Mutating a minibinder against a citrus Bet v I/major latex protein

A phenylalanine is the only aromatic residue in this binding site, which otherwise consists of an exposed strand edge, a partly hydrophobic helix and nearby loops. The target is a Bet v I/major latex protein domain-containing protein from Citrus, and the binder is a 69-residue minibinder. All structures here are computed, and so is every verdict on whether binding rises, falls or holds; nothing is measured.

Target sequence: MSLTGQVEAGVEIKAPASTVREYFCSKLHHVSSACPDKVQSVDLLEGEWGKAGSVIFGRYANEGKSDLSCKVIMEEIDYENNKITFKVIEGNLLDQYKSFCCFFQVTPKGEGSFVTWTLKYEKPNENVPEPAAMLQLCVDVTKDVAAKLIPQA

Starting binder: SRLVDAFRMDGPPESPEEFAERLARLLAALDEARRRGNTRLADFFAVFAEAVARDPGITVTYRRPRDDQ

Here is the predicted structure of the unmutated complex.
Amino acid sequence: MSLTGQVEAGVEIKAPASTVREYFCSKLHHVSSACPDKVQSVDLLEGEWGKAGSVIFGRYANEGKSDLSCKVIMEEIDYENNKITFKVIEGNLLDQYKSFCCFFQVTPKGEGSFVTWTLKYEKPNENVPEPAAMLQLCVDVTKDVAAKLIPQA
Amino acid sequence: SRLVDAFRMDGPPESPEEFAERLARLLAALDEARRRGNTRLADFFAVFAEAVARDPGITVTYRRPRDDQ
């Protein structure tokens, strides 16, 4: 028996929505340049960047812990709604959660955009915390990436 | 419904008044979680109360986990 939970955070950023979507869809290997203290590497293991079904491997730090990692499938890309589904298939998150999925969505807002991250997970019991730190990491990475995406004329 | 069963922010705030109301609601949810002894949920709301206070463009939504069938 498990508990299915969901948390979501949104963040306003100044980068255009299409630029942000393309980055998270096709350019995740650049994340370590944008926020090296948070994400040390993102590598393609299978498939192609920007394609559904691709498998990527991230190494990151969170909550004062280093050497964290995740293997993730880019499970679905919904171009109509600018949504990307990432399914965690290996890594430290699965030590605590029976399943863990991350949903990215970006919508235009004025000259910039609004990004949401939704985490859906199965907890094996009530004692497993809600993934506040991971959700905050998603937000913080998004802000760092967005700062690098502001157009230069 | 009770704040610790569901908490929702629908997009970024449109005014300073809306921001203040959202932060107050988030702090109220934190207080309620603490009163119930639900330290895990209290920690979640504490993280995001601090985040929202520092960046008005941040929103948070929580739904209570549901049993599998």

The binder's second strand pairs with the target strand running from Gln6 to Glu12, while its second helix lies against the target's helix. Each variant is compared with the parent, the best design up to that point.

Do glutamine in place of Arg22 and tyrosine in place of Leu23, both in the binder's first helix and out of regular contact with the target, hurt predicted binding? No, they help, and this variant becomes the parent. Neither new residue engages the target, so contacts do not explain the gain.

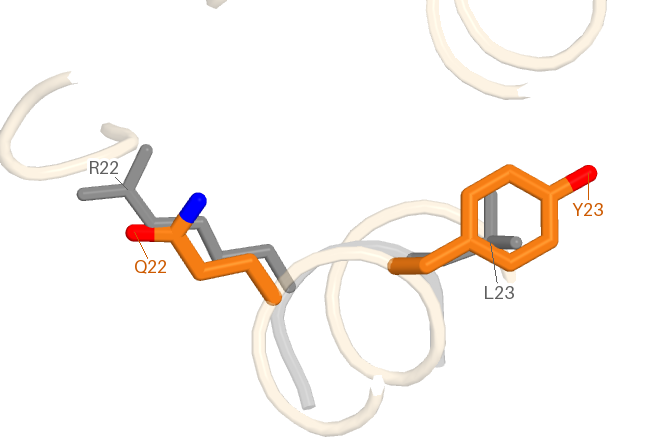
Glutamine in place of Arg22 and tyrosine in place of Leu23, with no target residue near enough to draw; close-ups show old side chains in gray, new ones in orange and target residues in blue. In every panel, a dashed line is a polar contact in that particular model; the text follows the consensus of the predictions, so the two can differ.

Binder Ala53, in the second helix, makes no lasting target contact, while Arg63, in the second strand, pairs its backbone with target Gln6. Do glycine in place of Ala53 and tyrosine in place of Arg63 tighten or loosen the modelled complex? Neither; it is about the same, and the parent stays. The tyrosine keeps the pairing, rests against Gln6 and hydrogen-bonds to target Glu8, with no net benefit alongside the glycine.

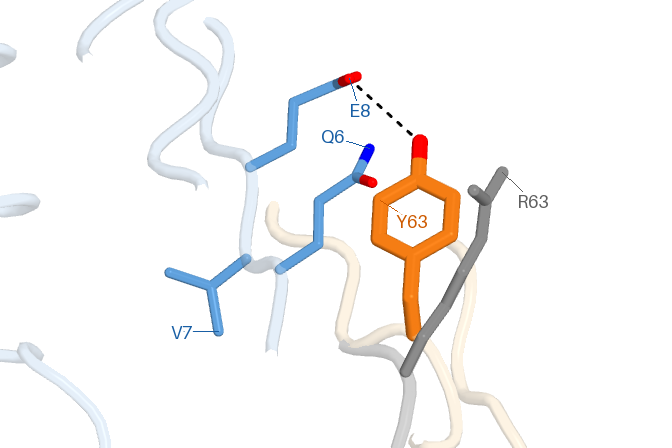
Tyrosine in place of Arg63, with target Gln6, Val7 and Glu8.

Nearby, binder Thr61 pairs its backbone with target Glu8. If alanine in place of Thr61 and tyrosine in place of Arg63 were the only differences from the parent, would predicted binding remain the same? No, it would increase, and both are carried forward. The backbone pairings persist, Tyr63 lies against Gln6, and binder Arg8 gains a salt bridge to Glu8. The smaller alanine may make room for that bridge, though neither mutation is tested alone.

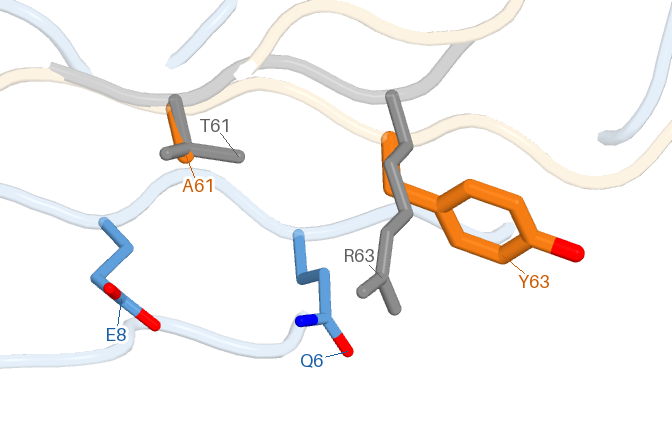
Alanine in place of Thr61 and tyrosine in place of Arg63, with target Gln6 and Glu8.

Arg2 and Asp5, near the binder's amino terminus, have no regular partners on the target. How do serine in place of Arg2 and alanine in place of Asp5 alter predicted recognition? It improves, giving a new parent. Neither replacement engages the target, but binder Leu3, between them, now meets target Thr4 and Gln6, while the binder's tail loses hydrogen bonds to target Ser2. Removing these charges may let the first strand settle closer.

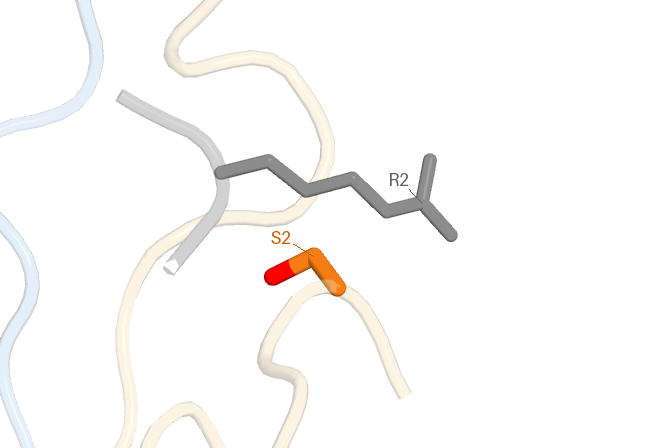
Serine in place of Arg2, with the old binder overlaid on the new pose and no target residue near enough to draw.

Phe48, in the binder's second helix, nestles among target Ala9, Ala132, Leu135 and Gln136. Thr59, in its second strand, hydrogen-bonds to target Gly10 and touches target Phe114. Do histidine in place of Phe48 and glutamine in place of Thr59 hurt predicted binding? Yes, and the parent stays. Histidine retains only Ala132 and Leu135, and glutamine keeps the backbone pairing but loses the side-chain bond to Gly10. A polar ring probably suits this greasy patch poorly, although the glutamine may share the blame.

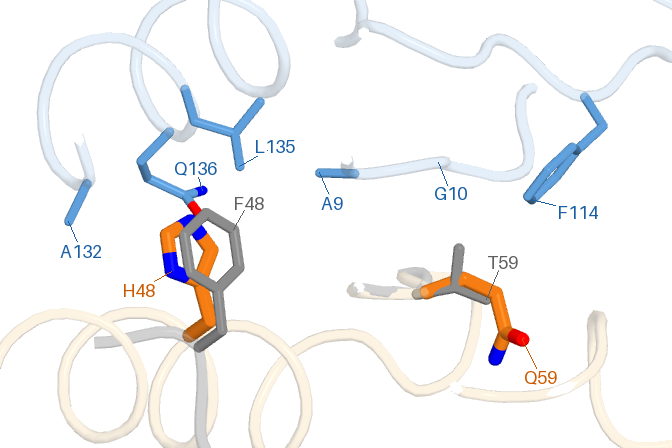
Histidine in place of Phe48 and glutamine in place of Thr59, with target Ala9, Gly10, Phe114, Ala132, Leu135 and Gln136.

In the binder's loops, Pro12 rests against target Glu12, Lys109 and Phe114, and Asp55 forms a salt bridge with target Lys143. Do lysine in place of Pro12 and serine in place of Asp55 tighten or loosen the modelled complex? They loosen it greatly and are dropped. The lysine still touches Phe114 and hydrogen-bonds to target Thr107, but leaves Glu12 and Lys109. The serine offers Lys143 only a neutral hydrogen bond. Lost loop rigidity, lost charge pairing or both could be responsible.

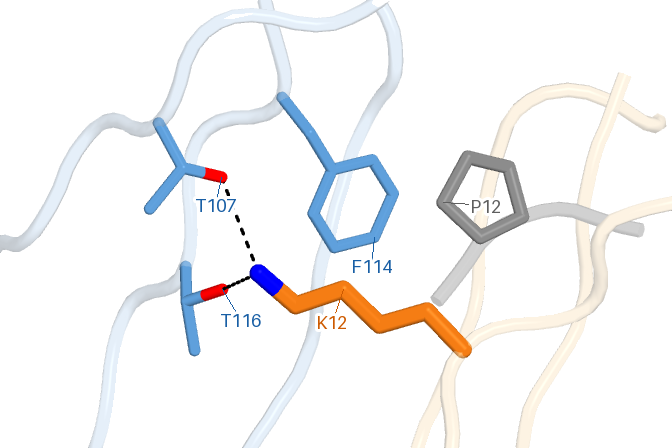
Lysine in place of Pro12, with target Thr107, Phe114 and Thr116 and the old binder overlaid on the new pose.

Binder Leu3 touches target Thr4 and Gln6, and Pro65, ending the second strand, touches target Ser2. With glutamine in place of Leu3 and asparagine in place of Pro65, would predicted binding remain the same? Yes, roughly, so the parent stays. Both amides hydrogen-bond to Thr4, suggesting that this polar end of the site accepts hydrogen bonds about as readily as nonpolar contact.

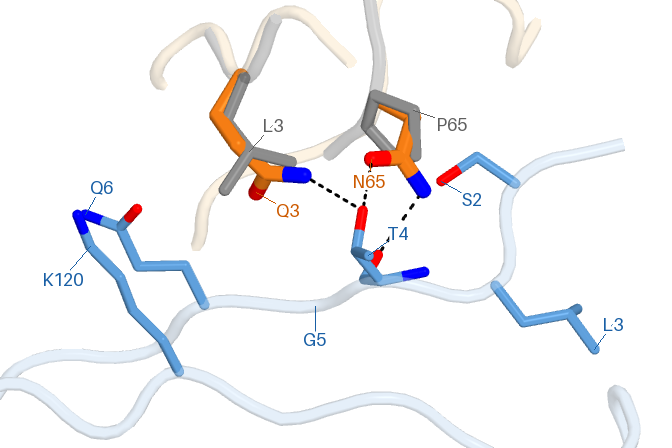
Glutamine in place of Leu3 and asparagine in place of Pro65, with target Ser2 through Gln6 and Lys120.

Leu41, in the binder's second helix, only grazes target Glu130, whereas Ile58, in its second strand, sits against target Val11 and Val139. How do histidine in place of Leu41 and asparagine in place of Ile58 alter predicted recognition? It worsens sharply, and neither is kept. The histidine finds no lasting partner, and the asparagine leaves both valines to hydrogen-bond with target Lys143. Uncovering the valines is a likely cost, though losing the leucine may also disturb the binder's fold.

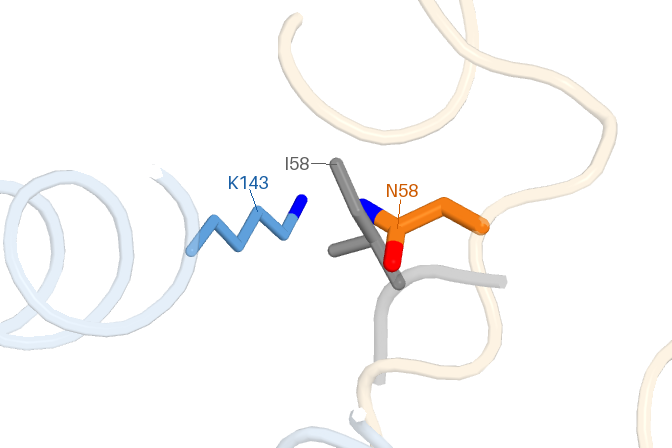
Asparagine in place of Ile58, with target Lys143 and the old binder overlaid on the new pose.

Do methionine in place of Ile58, against those same valines, and asparagine in place of Tyr63, against target Gln6, hurt predicted binding? Yes, so the parent stays. Both replacements keep their partners, but binder Leu3 loses target Thr4 and Gln6, and binder Phe48 loses target Ala9. Isoleucine and tyrosine both favor strand conformations, so replacing them may subtly shift the whole interface.

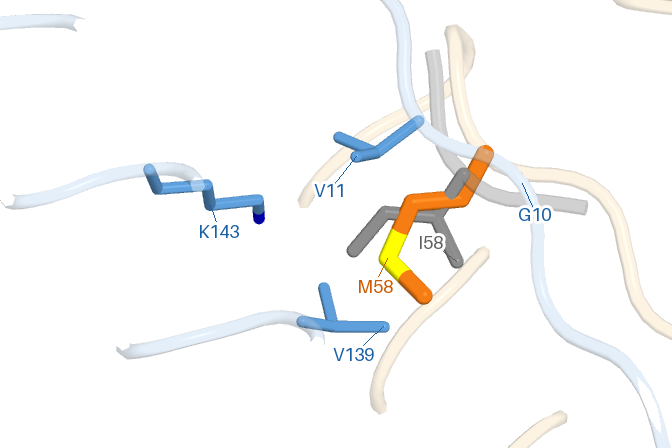
Methionine in place of Ile58, with target Gly10, Val11, Val139 and Lys143.

Arg8, in the binder's first strand, forms the salt bridge to target Glu8, while Asp68 in the tail is now unengaged. Do lysine in place of Arg8 and asparagine in place of Asp68 tighten or loosen the modelled complex? Neither to any clear degree, and the parent stays. The lysine merely brushes Glu8 and the asparagine remains free. The bridge seems dispensable, perhaps because water competes for exposed charges.

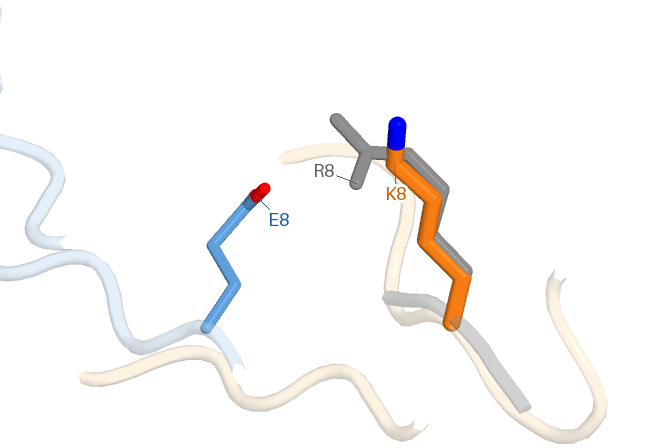
Lysine in place of Arg8, with target Glu8.

Binder Leu3 and Tyr63 both touch target Gln6, and Leu3 also touches target Thr4. With tyrosine in place of Leu3 and glutamine in place of Tyr63, would predicted binding remain the same? No, it would decrease, so both are discarded. The new tyrosine reaches target Gly5, Gln6 and Lys120, and the glutamine hydrogen-bonds to Gln6 but no longer lies against it. The ring at 63 may matter more than these gains, or position 3 may dislike bulk.

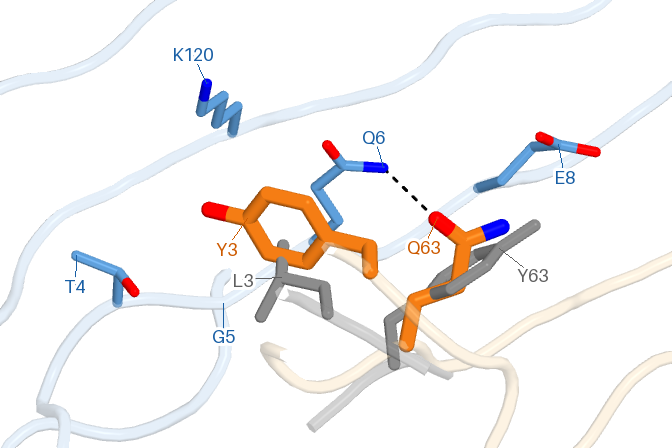
Tyrosine in place of Leu3 and glutamine in place of Tyr63, with target Thr4, Gly5, Gln6, Glu8 and Lys120.

Binder Thr59 bonds to target Gly10 through both backbone and side chain and touches target Phe114, while Asp68 is free. How do alanine in place of Thr59 and glutamine in place of Asp68 alter predicted recognition? It is essentially unchanged, and the parent stays. Alanine keeps only the backbone pairing, the glutamine is unengaged, and binder Tyr63 gains a hydrogen bond to target Glu8. At position 59, the backbone appears to matter most.

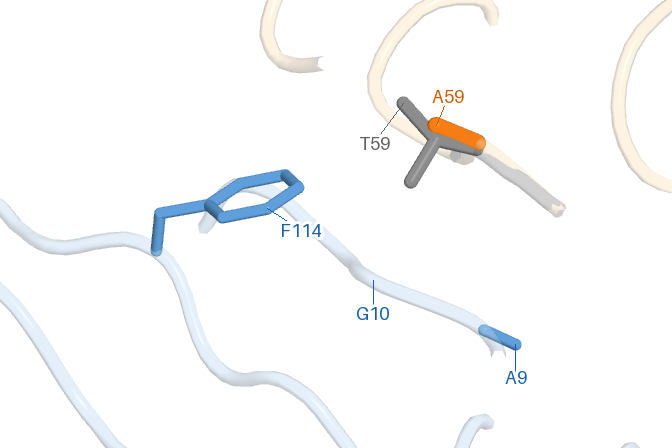
Alanine in place of Thr59, with target Ala9, Gly10 and Phe114.

Binder Ala61 pairs with target Glu8, and Tyr63 with target Gln6. Do serine in place of Ala61 and arginine in place of Tyr63 hurt predicted binding? Yes, and they are not kept. Both pairings survive and the arginine adds a hydrogen bond to Gln6, but binder Leu3 and Arg8 lose their target contacts. This is consistent with the earlier gain from alanine and tyrosine together, without showing which matters more.

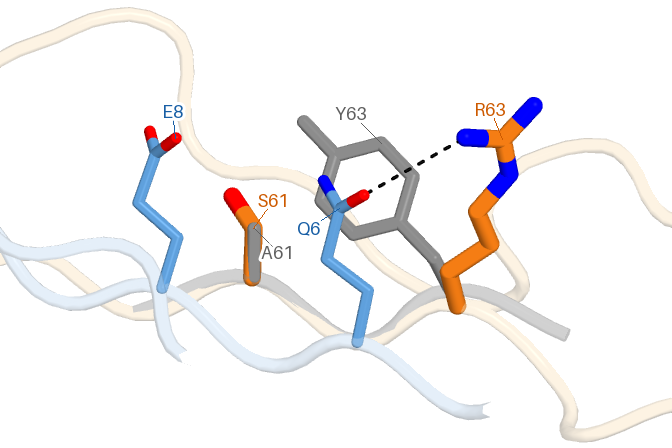
Serine in place of Ala61 and arginine in place of Tyr63, with target Gln6 and Glu8.

Val60, midway along the binder's second strand, makes only glancing contact with target Glu8 and Ala9, and Asp68 has no regular partner. Do histidine in place of Val60 and asparagine in place of Asp68 tighten or loosen the modelled complex? They loosen it greatly and are dropped. The binder cannot be placed reliably, so its new contacts are unknown. Because Asn68 was tolerated earlier, suspicion falls on the histidine, which may be too bulky or polar here.

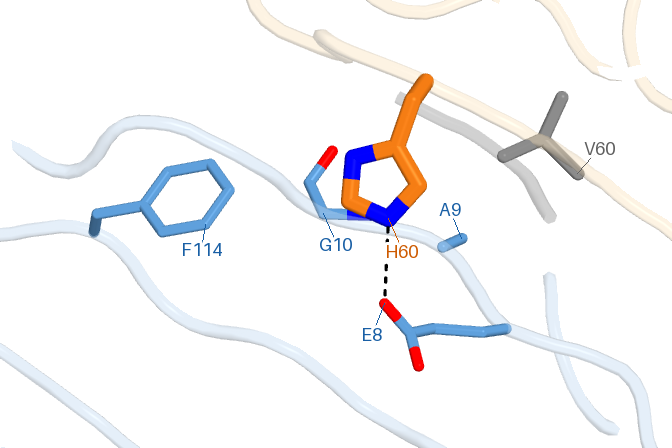
Histidine in place of Val60, with target Glu8, Ala9, Gly10 and Phe114, in an uncertain pose.

In the binder's second helix, Arg40 hydrogen-bonds to the backbone of target Asn127 and touches target Pro129, while Phe48 covers the patch around target Leu135. With tyrosine in place of Arg40 and methionine in place of Phe48, would predicted binding remain the same? Yes, approximately, so the parent stays. Tyrosine preserves the loop contacts and adds target Val128, whereas methionine retains only Leu135. Gain and loss may cancel, or a nonpolar side chain at 48, unlike histidine, may simply suffice.

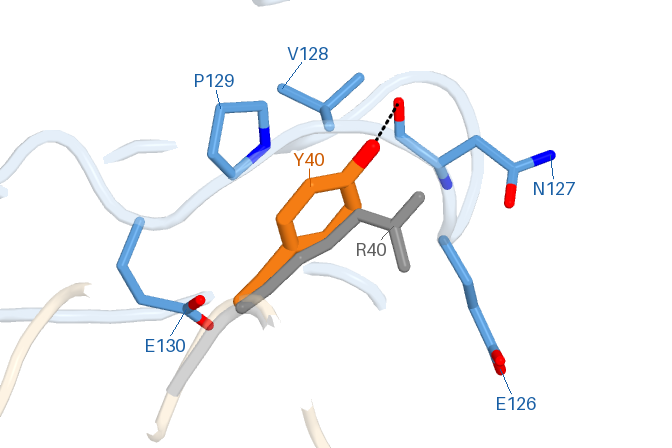
Tyrosine in place of Arg40, with the target loop from Glu126 to Glu130.

In the binder's second strand, Ile58 covers target Val11 and Val139, and Tyr62 lies against target Glu130. How do tyrosine in place of Ile58 and leucine in place of Tyr62 alter predicted recognition? It worsens, and the parent stays. Tyr58 keeps Val139 but loses Val11, Leu62 trades Glu130 for target Val7, and binder Phe48 again loses target Ala9. A broad ring may fit between the valines less well than isoleucine, though the leucine could also contribute.

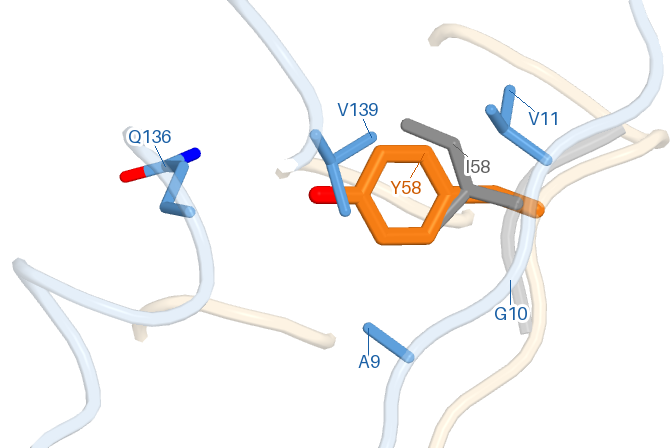
Tyrosine in place of Ile58, with target Ala9, Gly10, Val11, Gln136 and Val139.

The best design is therefore the parent carrying Ser2, Ala5, Gln22, Tyr23, Ala61 and Tyr63. Its modelled interface is confident, and it is predicted to bind far better than the starting design.

Final binder: SSLVAAFRMDGPPESPEEFAEQYARLLAALDEARRRGNTRLADFFAVFAEAVARDPGITVAYYRPRDDQ

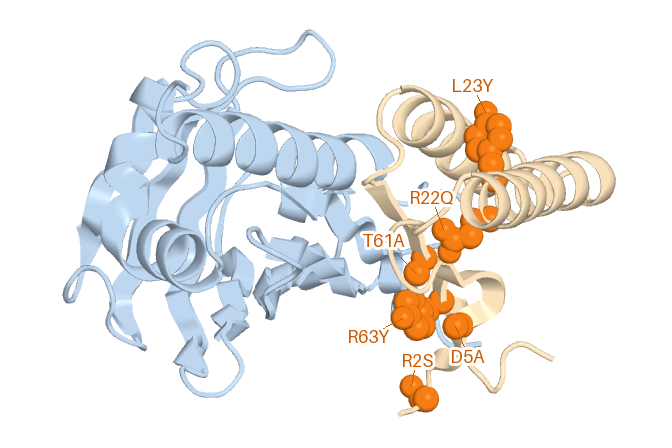
The whole final complex, with the target pale blue, the binder pale orange and side chains that differ from the start shown as orange spheres.

For this target, the predictions favor a binder strand whose backbone, at positions 57, 59, 61 and 63, pairs with target Glu12, Gly10, Glu8 and Gln6. Along it they favor isoleucine at 58 against target Val11 and Val139, a compact nonpolar residue at 60, and alanine at 61 together with tyrosine at 63. Binder Phe44 and Val47, never varied, join a hydrophobic residue at 48 in covering the patch around target Ala132 and Leu135. Pro12 beside target Phe114 and an acidic residue at 55 facing target Lys143 are best retained, although they were only tested together.

Binder positions 8, 40, 59, 65 and 68 appear more forgiving, and gains can come from positions that do not themselves engage the target, as with the pairs at 2 and 5 and at 22 and 23. The predictions argue against polar side chains at 48 and 58, histidine at 60, and giving up a snug fit for an extra hydrogen bond. Because the mutations came in pairs, each single-position preference remains an inference.